# A nanobody against the PTS system cellobiose-specific IIB component

The target is the PTS system cellobiose-specific IIB component from Bacillota.

Target sequence: MKILLICNAGMSTGILQMKLEEEAQKLHLDAEVLAIPMSEIDDHIKDSDAVLLGPQIRFAYNDVRKMVSEDKPVMVIAAQDFGIMNAEKIMNDLVEELNK

Starting nanobody, numbered sequentially along its chain: EVQLLESGGGEVQPGGSLRLSCAASGFTFSIIIMSWYRQAPGKQREWVSTIGSRGRTTYAESVKGRFTISRDNAKNTLYLQMSSLRAEDTAVYYCAKQNLGSRDSPRSEKAYDYWGQGTLVTVKP

Predicted starting complex, target first:
């Protein structure tokens, strides 16, 4: 399973990517998390199974939703969860959405 | 509704080969870890092989080098290619769907929420 994390580039993005991958391993998801800037979305979107948007780019939700198959989750990470890097909460919410 | 339907079982001589199939529906097959289990008469069901959504495979020691697990995500189908079959491989073979987000190991039956009805493989003495 491939999960795109789309947010503004920065050092904290790499840390969140690693924490999300660690949490995915605990959940036995066989998942890869790839953090990208919005400008690279076309290079990765077709190969993705889920998209997580950083809260700073929440305004892009509708555009991204249109680019992703309706059966695949597109979620905006809550600003609180992003700020404290709550990877457990983020991944649990994603799993809940995938089980719908 | 989740459905798993195994096929391809039958009788075979020792040293022979069979290919099992598991047709899956009612879930997003391409993101789910899938496993084969088997149950011989009078024995507990045992883990045979696991394949991840990205194609990583693991095998029980007793089948390494003889069995190959594979998947076709476009056809929603799981496979088990069995070669060099032995009498001890006689069992009902089941495919199992991971409960998405389970914290249980893929080798544990607890990790799986749906099972097929099974297909019988008989290796003659």
């Amino acid at each position: 399973m491939k999960i795109l994390l789309i947010c503004n580039a920065g050092m904290s993005t790499g840390i969140l990517q690693m924490k999300l991958e660690e949490e995915a391993q605990k959940l036995h998801l066989d998942a890869e998390v790839l953090a990208i800037p919005m400008s690279e979305i076309d290079d990765h979107i077709k190969d993705s199974d889920a998209v997580l948007l950083g809260p700073q780019i929440r305004f892009a939700y509708n555009d991204v939703r249109k680019m992703v198959s309706e059966d695949k989750p597109v979620m905006v990470i809550a600003a609180q969860d992003f700020g404290i890097m709550n990877a457990e909460k983020i991944m649990n919410d994603l799993v809940e959405e995938l089980n719908k | 509704e989740v459905q798993l339907l195994e096929s391809g079982g039958g009788e075979v001589q020792p040293g022979g080969s069979l290919r099992l199939s598991c047709a899956a529906s009612g879930f997003t097959f391409s993101i789910i870890i899938m496993s084969w289990y088997r149950q011989a008469p009078g024995k507990q069901r045992e883990w045979v092989s696991t394949i991840g959504s990205r194609g990583r495979t693991t095998y029980a020691e007793s089948v390494k080098g003889r069995f190959t697990i594979s998947r076709d995500n476009a056809k929603n189908t799981l496979y088990l290619q069995m070669s060099s079959l032995r009498a001890e491989d006689t069992a009902v073979y089941y495919c199992a769907k991971q409960n998405l987000g389970s914290r249980d190991s893929p080798r544990s039956e607890k990790a799986y929420d749906y099972w097929g009805q099974g297909t019988l493989v008989t290796v003659k003495p």

Nothing here is measured in a laboratory: the structures are predicted, and each outcome is judged by a computed score for the interface.

## The CDR2 and CDR1 loops

Problem: What does Arg54His, in the binder's CDR2, do to the starting design?

Solution: The candidate ranks about the same, so the starting design remains the template. Histidine gives up a salt bridge to target Glu32 and packing against Asp30, but keeps the backbone hydrogen bond to Asp30. It also lies against target Met1 and Lys2 and hydrogen-bonds to the Met1 backbone, which may offset the losses.

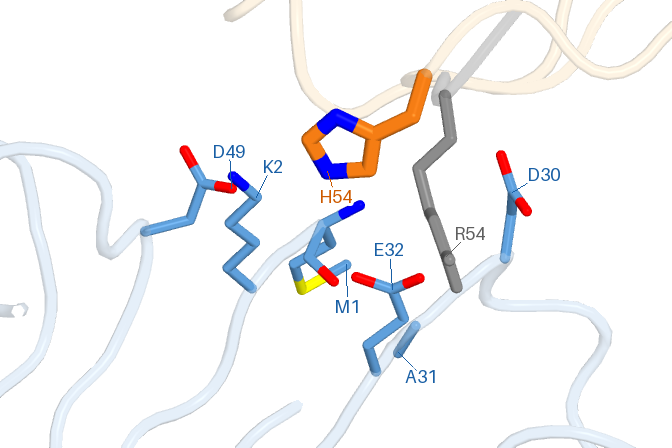
Arg54His, with the old side chain gray, the new one orange, and target residues including Met1, Lys2, Asp30 and Glu32 blue. The close-ups each come from a single predicted structure, whose polar contacts are dashed; the text follows the consensus of the predictions, so the two can differ.

Problem: How does Ile33Leu in CDR1 fare?

Solution: Predicted affinity rises sharply, and this candidate becomes the template. Isoleucine touches target His28 and Asp30, whereas leucine touches only His28. Binder Ser53 trades a hydrogen bond to target Asp30 for one to the Leu29 backbone, binder Arg54 gains packing against target Ala31 and Glu32, and binder Leu100 leaves target Leu29. Moving the side chain's branch point may let CDR2 settle more favorably, since leucine's own contacts do not explain the gain.

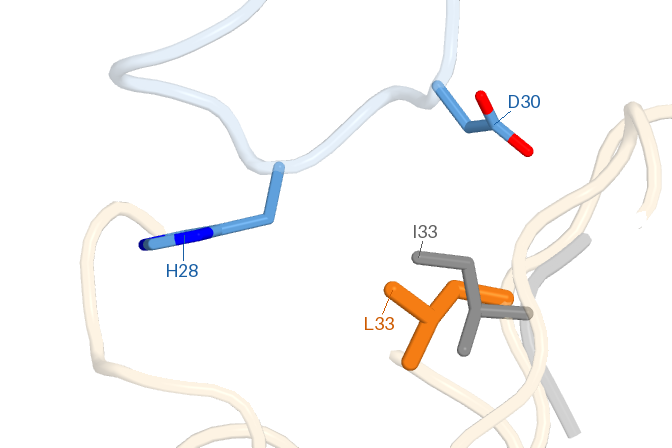
Ile33Leu beside target His28 and Asp30.

Problem: What follows from Gly52Asp in CDR2?

Solution: The candidate scores far below the template and is dropped. Glycine only grazes target Asp30, while aspartate brings a like charge close to it. Repulsion and added bulk probably displace the loop: binder Ser53 loses hydrogen bonds to the backbone of target Met1 and Leu29, and binder Ile31 loses contact with target Asp49.

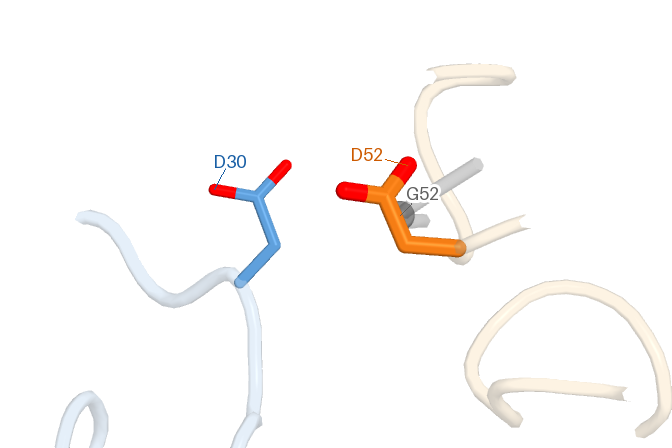
Gly52Asp next to target Asp30.

Problem: Does Ser30Arg in CDR1 change the ranking?

Solution: It ranks better and is carried forward. Serine has no stable partner, but the long, positive arginine forms salt bridges with target Asp49 and Asp71. These apparently outweigh the like charge of nearby target Lys72.

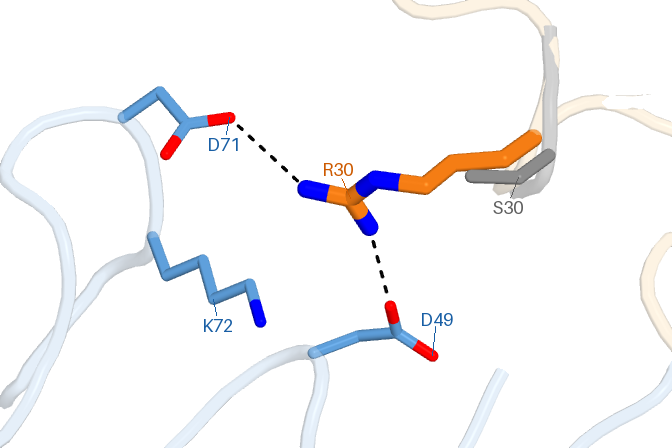
Ser30Arg with target Asp49, Asp71 and Lys72.

## The CDR3 and CDR2 loops

Problem: What happens when Asp104Asn removes a charge from CDR3?

Solution: Predicted affinity holds about level, and the template stays. Both residues hydrogen-bond to target His28 through their own backbone, which may be why the side chain's charge matters little.

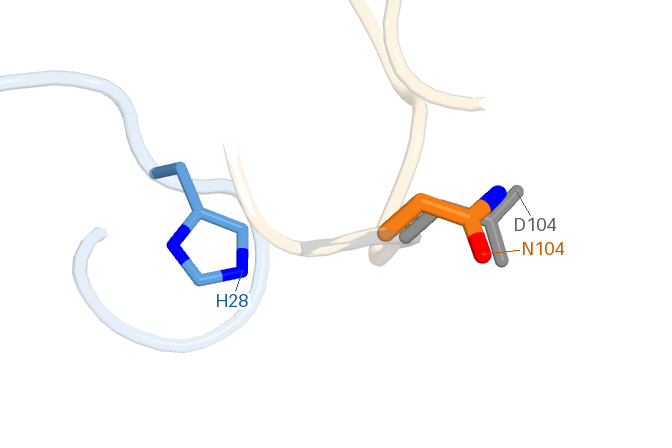
Asp104Asn beside target His28.

Problem: How does Arg56Thr in CDR2 compare with the template?

Solution: It is superior by the score and becomes the new template. Threonine keeps arginine's backbone hydrogen bond to target Asp30 and adds one from its side chain. A short side chain bearing a hydroxyl seems well placed for this acidic loop residue.

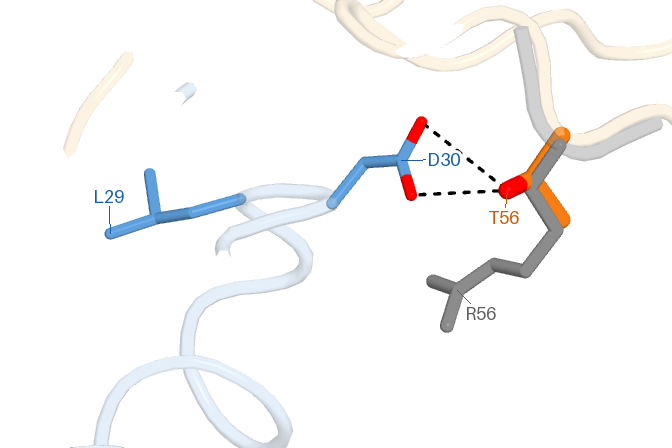
Arg56Thr near target Leu29 and Asp30.

Problem: What is the effect of Ala111Ser in CDR3?

Solution: The ranking hardly moves, and alanine is retained. Neither residue makes lasting contact with the target, so the added hydroxyl has no evident partner there.

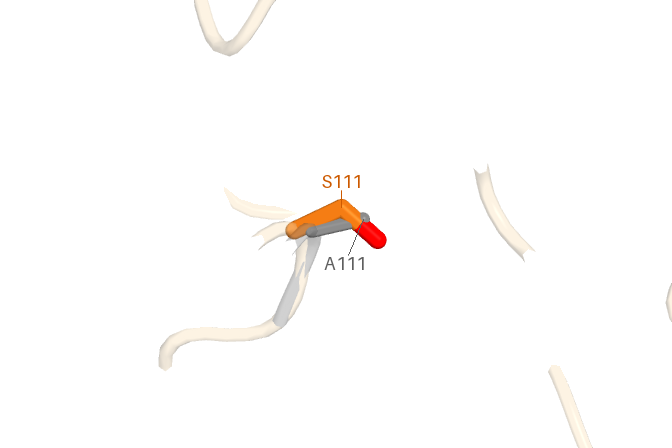
Ala111Ser, with no target residue near enough to draw.

Problem: Where does the charge reversal Arg103Asp in CDR3 rank?

Solution: It ranks worse than the template and is set aside. Arginine forms a salt bridge with target Glu23, rests against Leu27 and hydrogen-bonds to Asn92, all in helices. Aspartate keeps only the backbone hydrogen bond to target His28. It is probably too short for the other partners, and its charge is unsuited to Glu23.

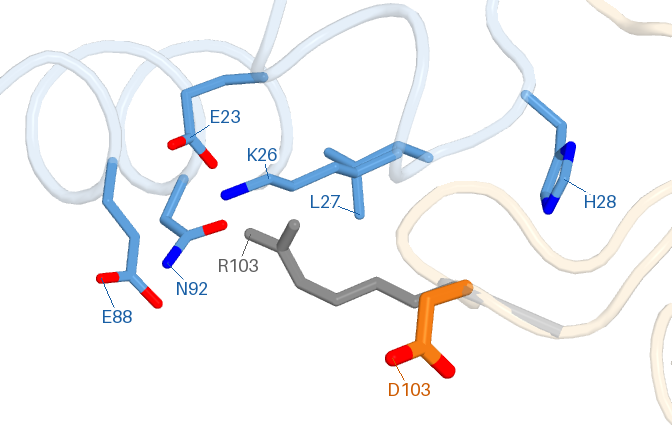
Arg103Asp among target residues including Glu23, Leu27, His28 and Asn92.

Problem: What does the added methyl group of Gly55Ala do in CDR2?

Solution: The candidate scores about even with the template, which is kept. Glycine and alanine both just brush target Asp30, suggesting that a methyl group fits here but adds little.

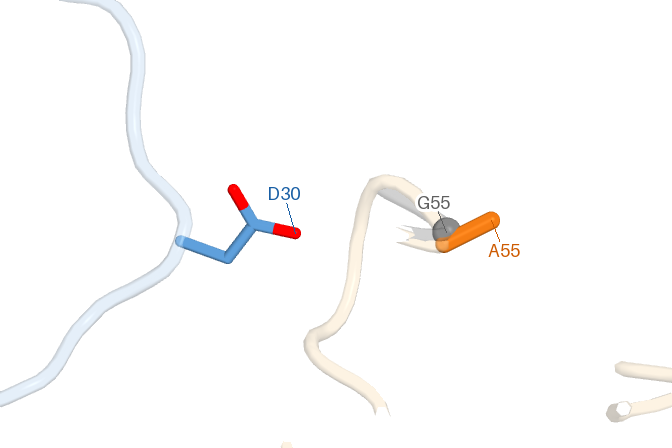
Gly55Ala near target Asp30.

Problem: How does the design respond to Leu100Glu in CDR3?

Solution: Predicted affinity falls steeply, so leucine stays. It nestles against Leu98 and Asn99 in the target's last helix, with a backbone hydrogen bond to Asn99. The glutamate candidate cannot be placed reliably on the target, so its contacts are unknown. One plausible cause is the cost of burying a charge where a hydrophobic side chain fits.

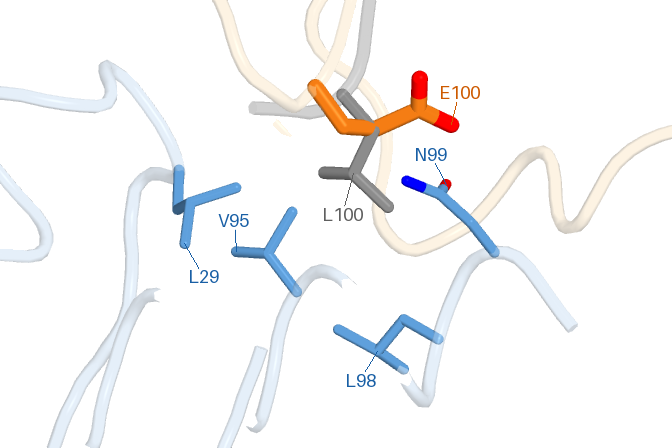
Leu100Glu with target Leu29, Val95, Leu98 and Asn99.

## Across CDR1, CDR2 and CDR3

Problem: What happens when Arg30Ser restores the original CDR1 residue?

Solution: The candidate is inferior by the score, and arginine is kept. The salt bridges to target Asp49 and Asp71 disappear, and serine finds no steady replacement. This suggests that they still contribute with binder Thr56 in place.

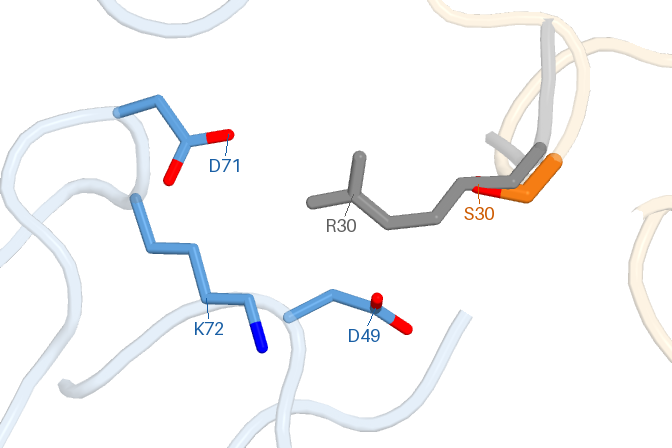
Arg30Ser beside target Asp49, Asp71 and Lys72.

Problem: What comes of Gly101Asn in CDR3?

Solution: It ranks far worse and is discarded. Glycine lightly touches target Leu27 and Val95. Asparagine gains a hydrogen bond to target Asn99, but binder Leu100 loses its own backbone bond to that residue and its packing against target Leu98. The new bond appears to come at the expense of more valuable contacts next door.

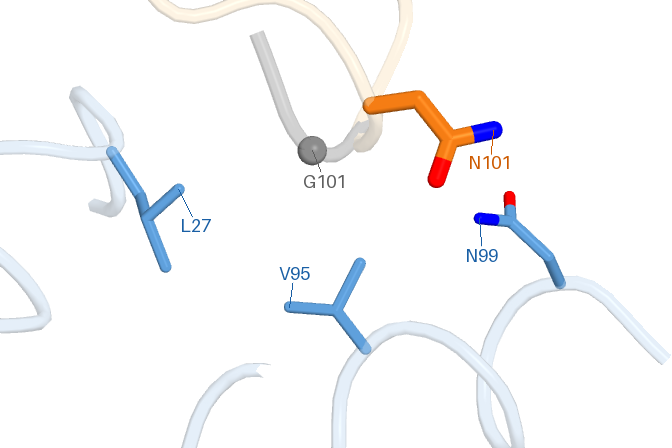
Gly101Asn with target Leu27, Val95 and Asn99.

Problem: How does Gly52Ala, an uncharged substitution in CDR2, perform?

Solution: It scores below the template, so glycine remains. Alanine presses against target Asp30, which glycine only skims. Binder Ser53 loses hydrogen bonds to the backbone of target Met1 and Asp30, and binder Arg54 loses contact with target Ala31, although binder Leu100 regains target Leu29. Even a methyl group seems to crowd this spot, and charge may have added to aspartate's larger penalty.

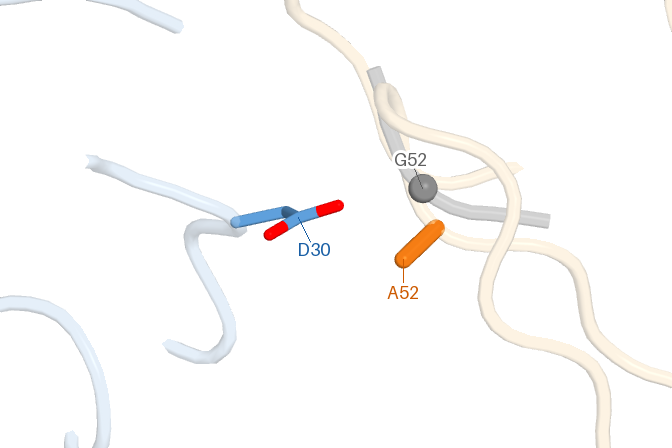
Gly52Ala beside target Asp30.

Problem: What does the aromatic substitution Arg30Tyr do in CDR1?

Solution: Predicted affinity falls a long way, and the template is unchanged. Tyrosine leans on target Asp49 but cannot form arginine's salt bridges to Asp49 and Asp71. Binder Ile31 also loses its packing against target Asp49, which may explain why tyrosine costs more than serine.

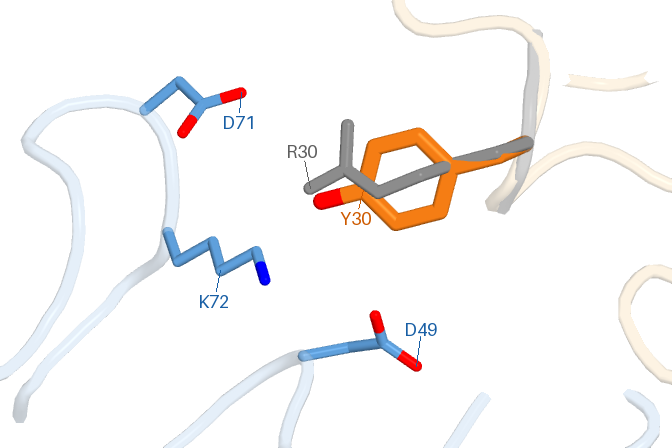
Arg30Tyr near target Asp49, Asp71 and Lys72.

Problem: How does Gln98His in CDR3 score?

Solution: It roughly ties with the template and is not adopted. Glutamine hydrogen-bonds to the backbone of target Leu27 and His28, while histidine scarcely reaches them. The contacts do not explain why this loss costs so little.

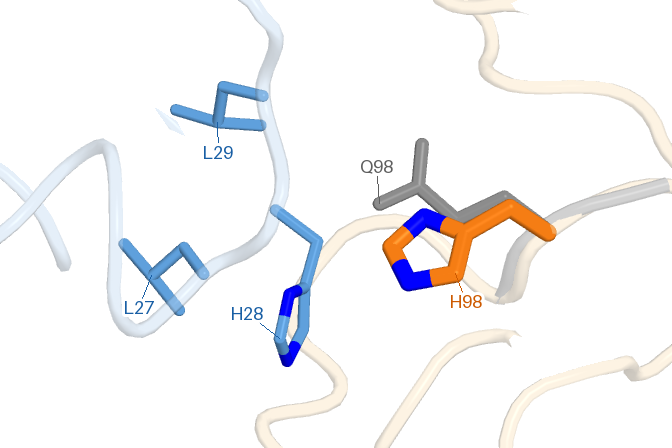
Gln98His with target Leu27, His28 and Leu29.

Problem: What results from the charge reversal Arg107Glu in CDR3?

Solution: Predicted affinity is essentially unchanged, and arginine stays. Neither side chain engages the target consistently, which probably makes either charge acceptable.

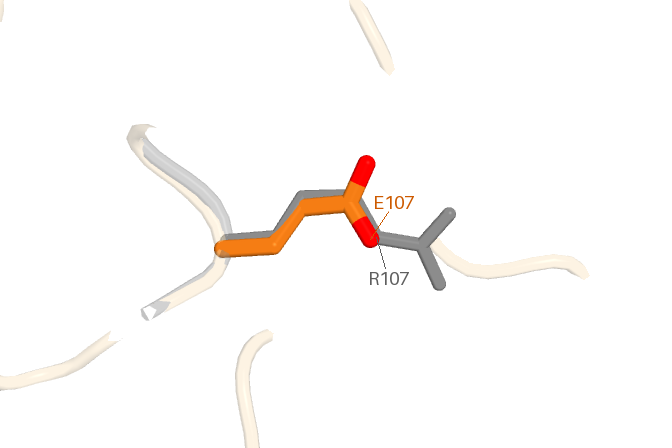
Arg107Glu, with no target residue within drawing range.

## The whole interface

The best design overall is Ser30Arg+Ile33Leu+Arg56Thr. It ranks far better than the starting nanobody, and its interface is predicted with confidence.

Final sequence: EVQLLESGGGEVQPGGSLRLSCAASGFTFRIILMSWYRQAPGKQREWVSTIGSRGTTTYAESVKGRFTISRDNAKNTLYLQMSSLRAEDTAVYYCAKQNLGSRDSPRSEKAYDYWGQGTLVTVKP

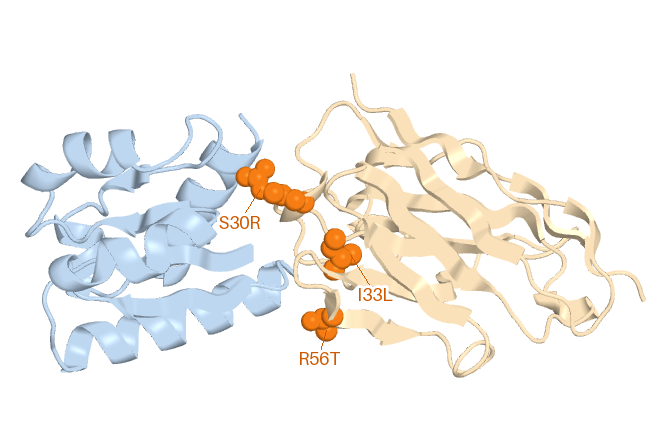
The final complex, with the target pale blue, the binder pale orange and the side chains of Ser30Arg+Ile33Leu+Arg56Thr as orange spheres.

In the binder's CDR1, the predictions favor a long, positive side chain at position 30 to pair with target Asp49 and Asp71, and leucine over isoleucine at 33. Between them, binder Ile31 packs against target Asp49 and Leu98.

In CDR2, they favor a close fit around target Asp30, with glycine at binder position 52 and threonine's hydroxyl at 56. Binder Ser53 hydrogen-bonds to the target backbone, and binder Arg54 pairs with target Glu32, though histidine scores similarly there.

In CDR3, they favor hydrophobic Leu100 against the target's last helix, glycine beside it at 101, and arginine at 103 reaching target Glu23. Binder positions 55, 98, 104, 107 and 111 tolerate the substitutions tried, without gain.

The changes to avoid in the binder, according to the predictions, are acidic residues at 52, 100 or 103, added bulk at Gly52 or Gly101, and serine or tyrosine in place of Arg30.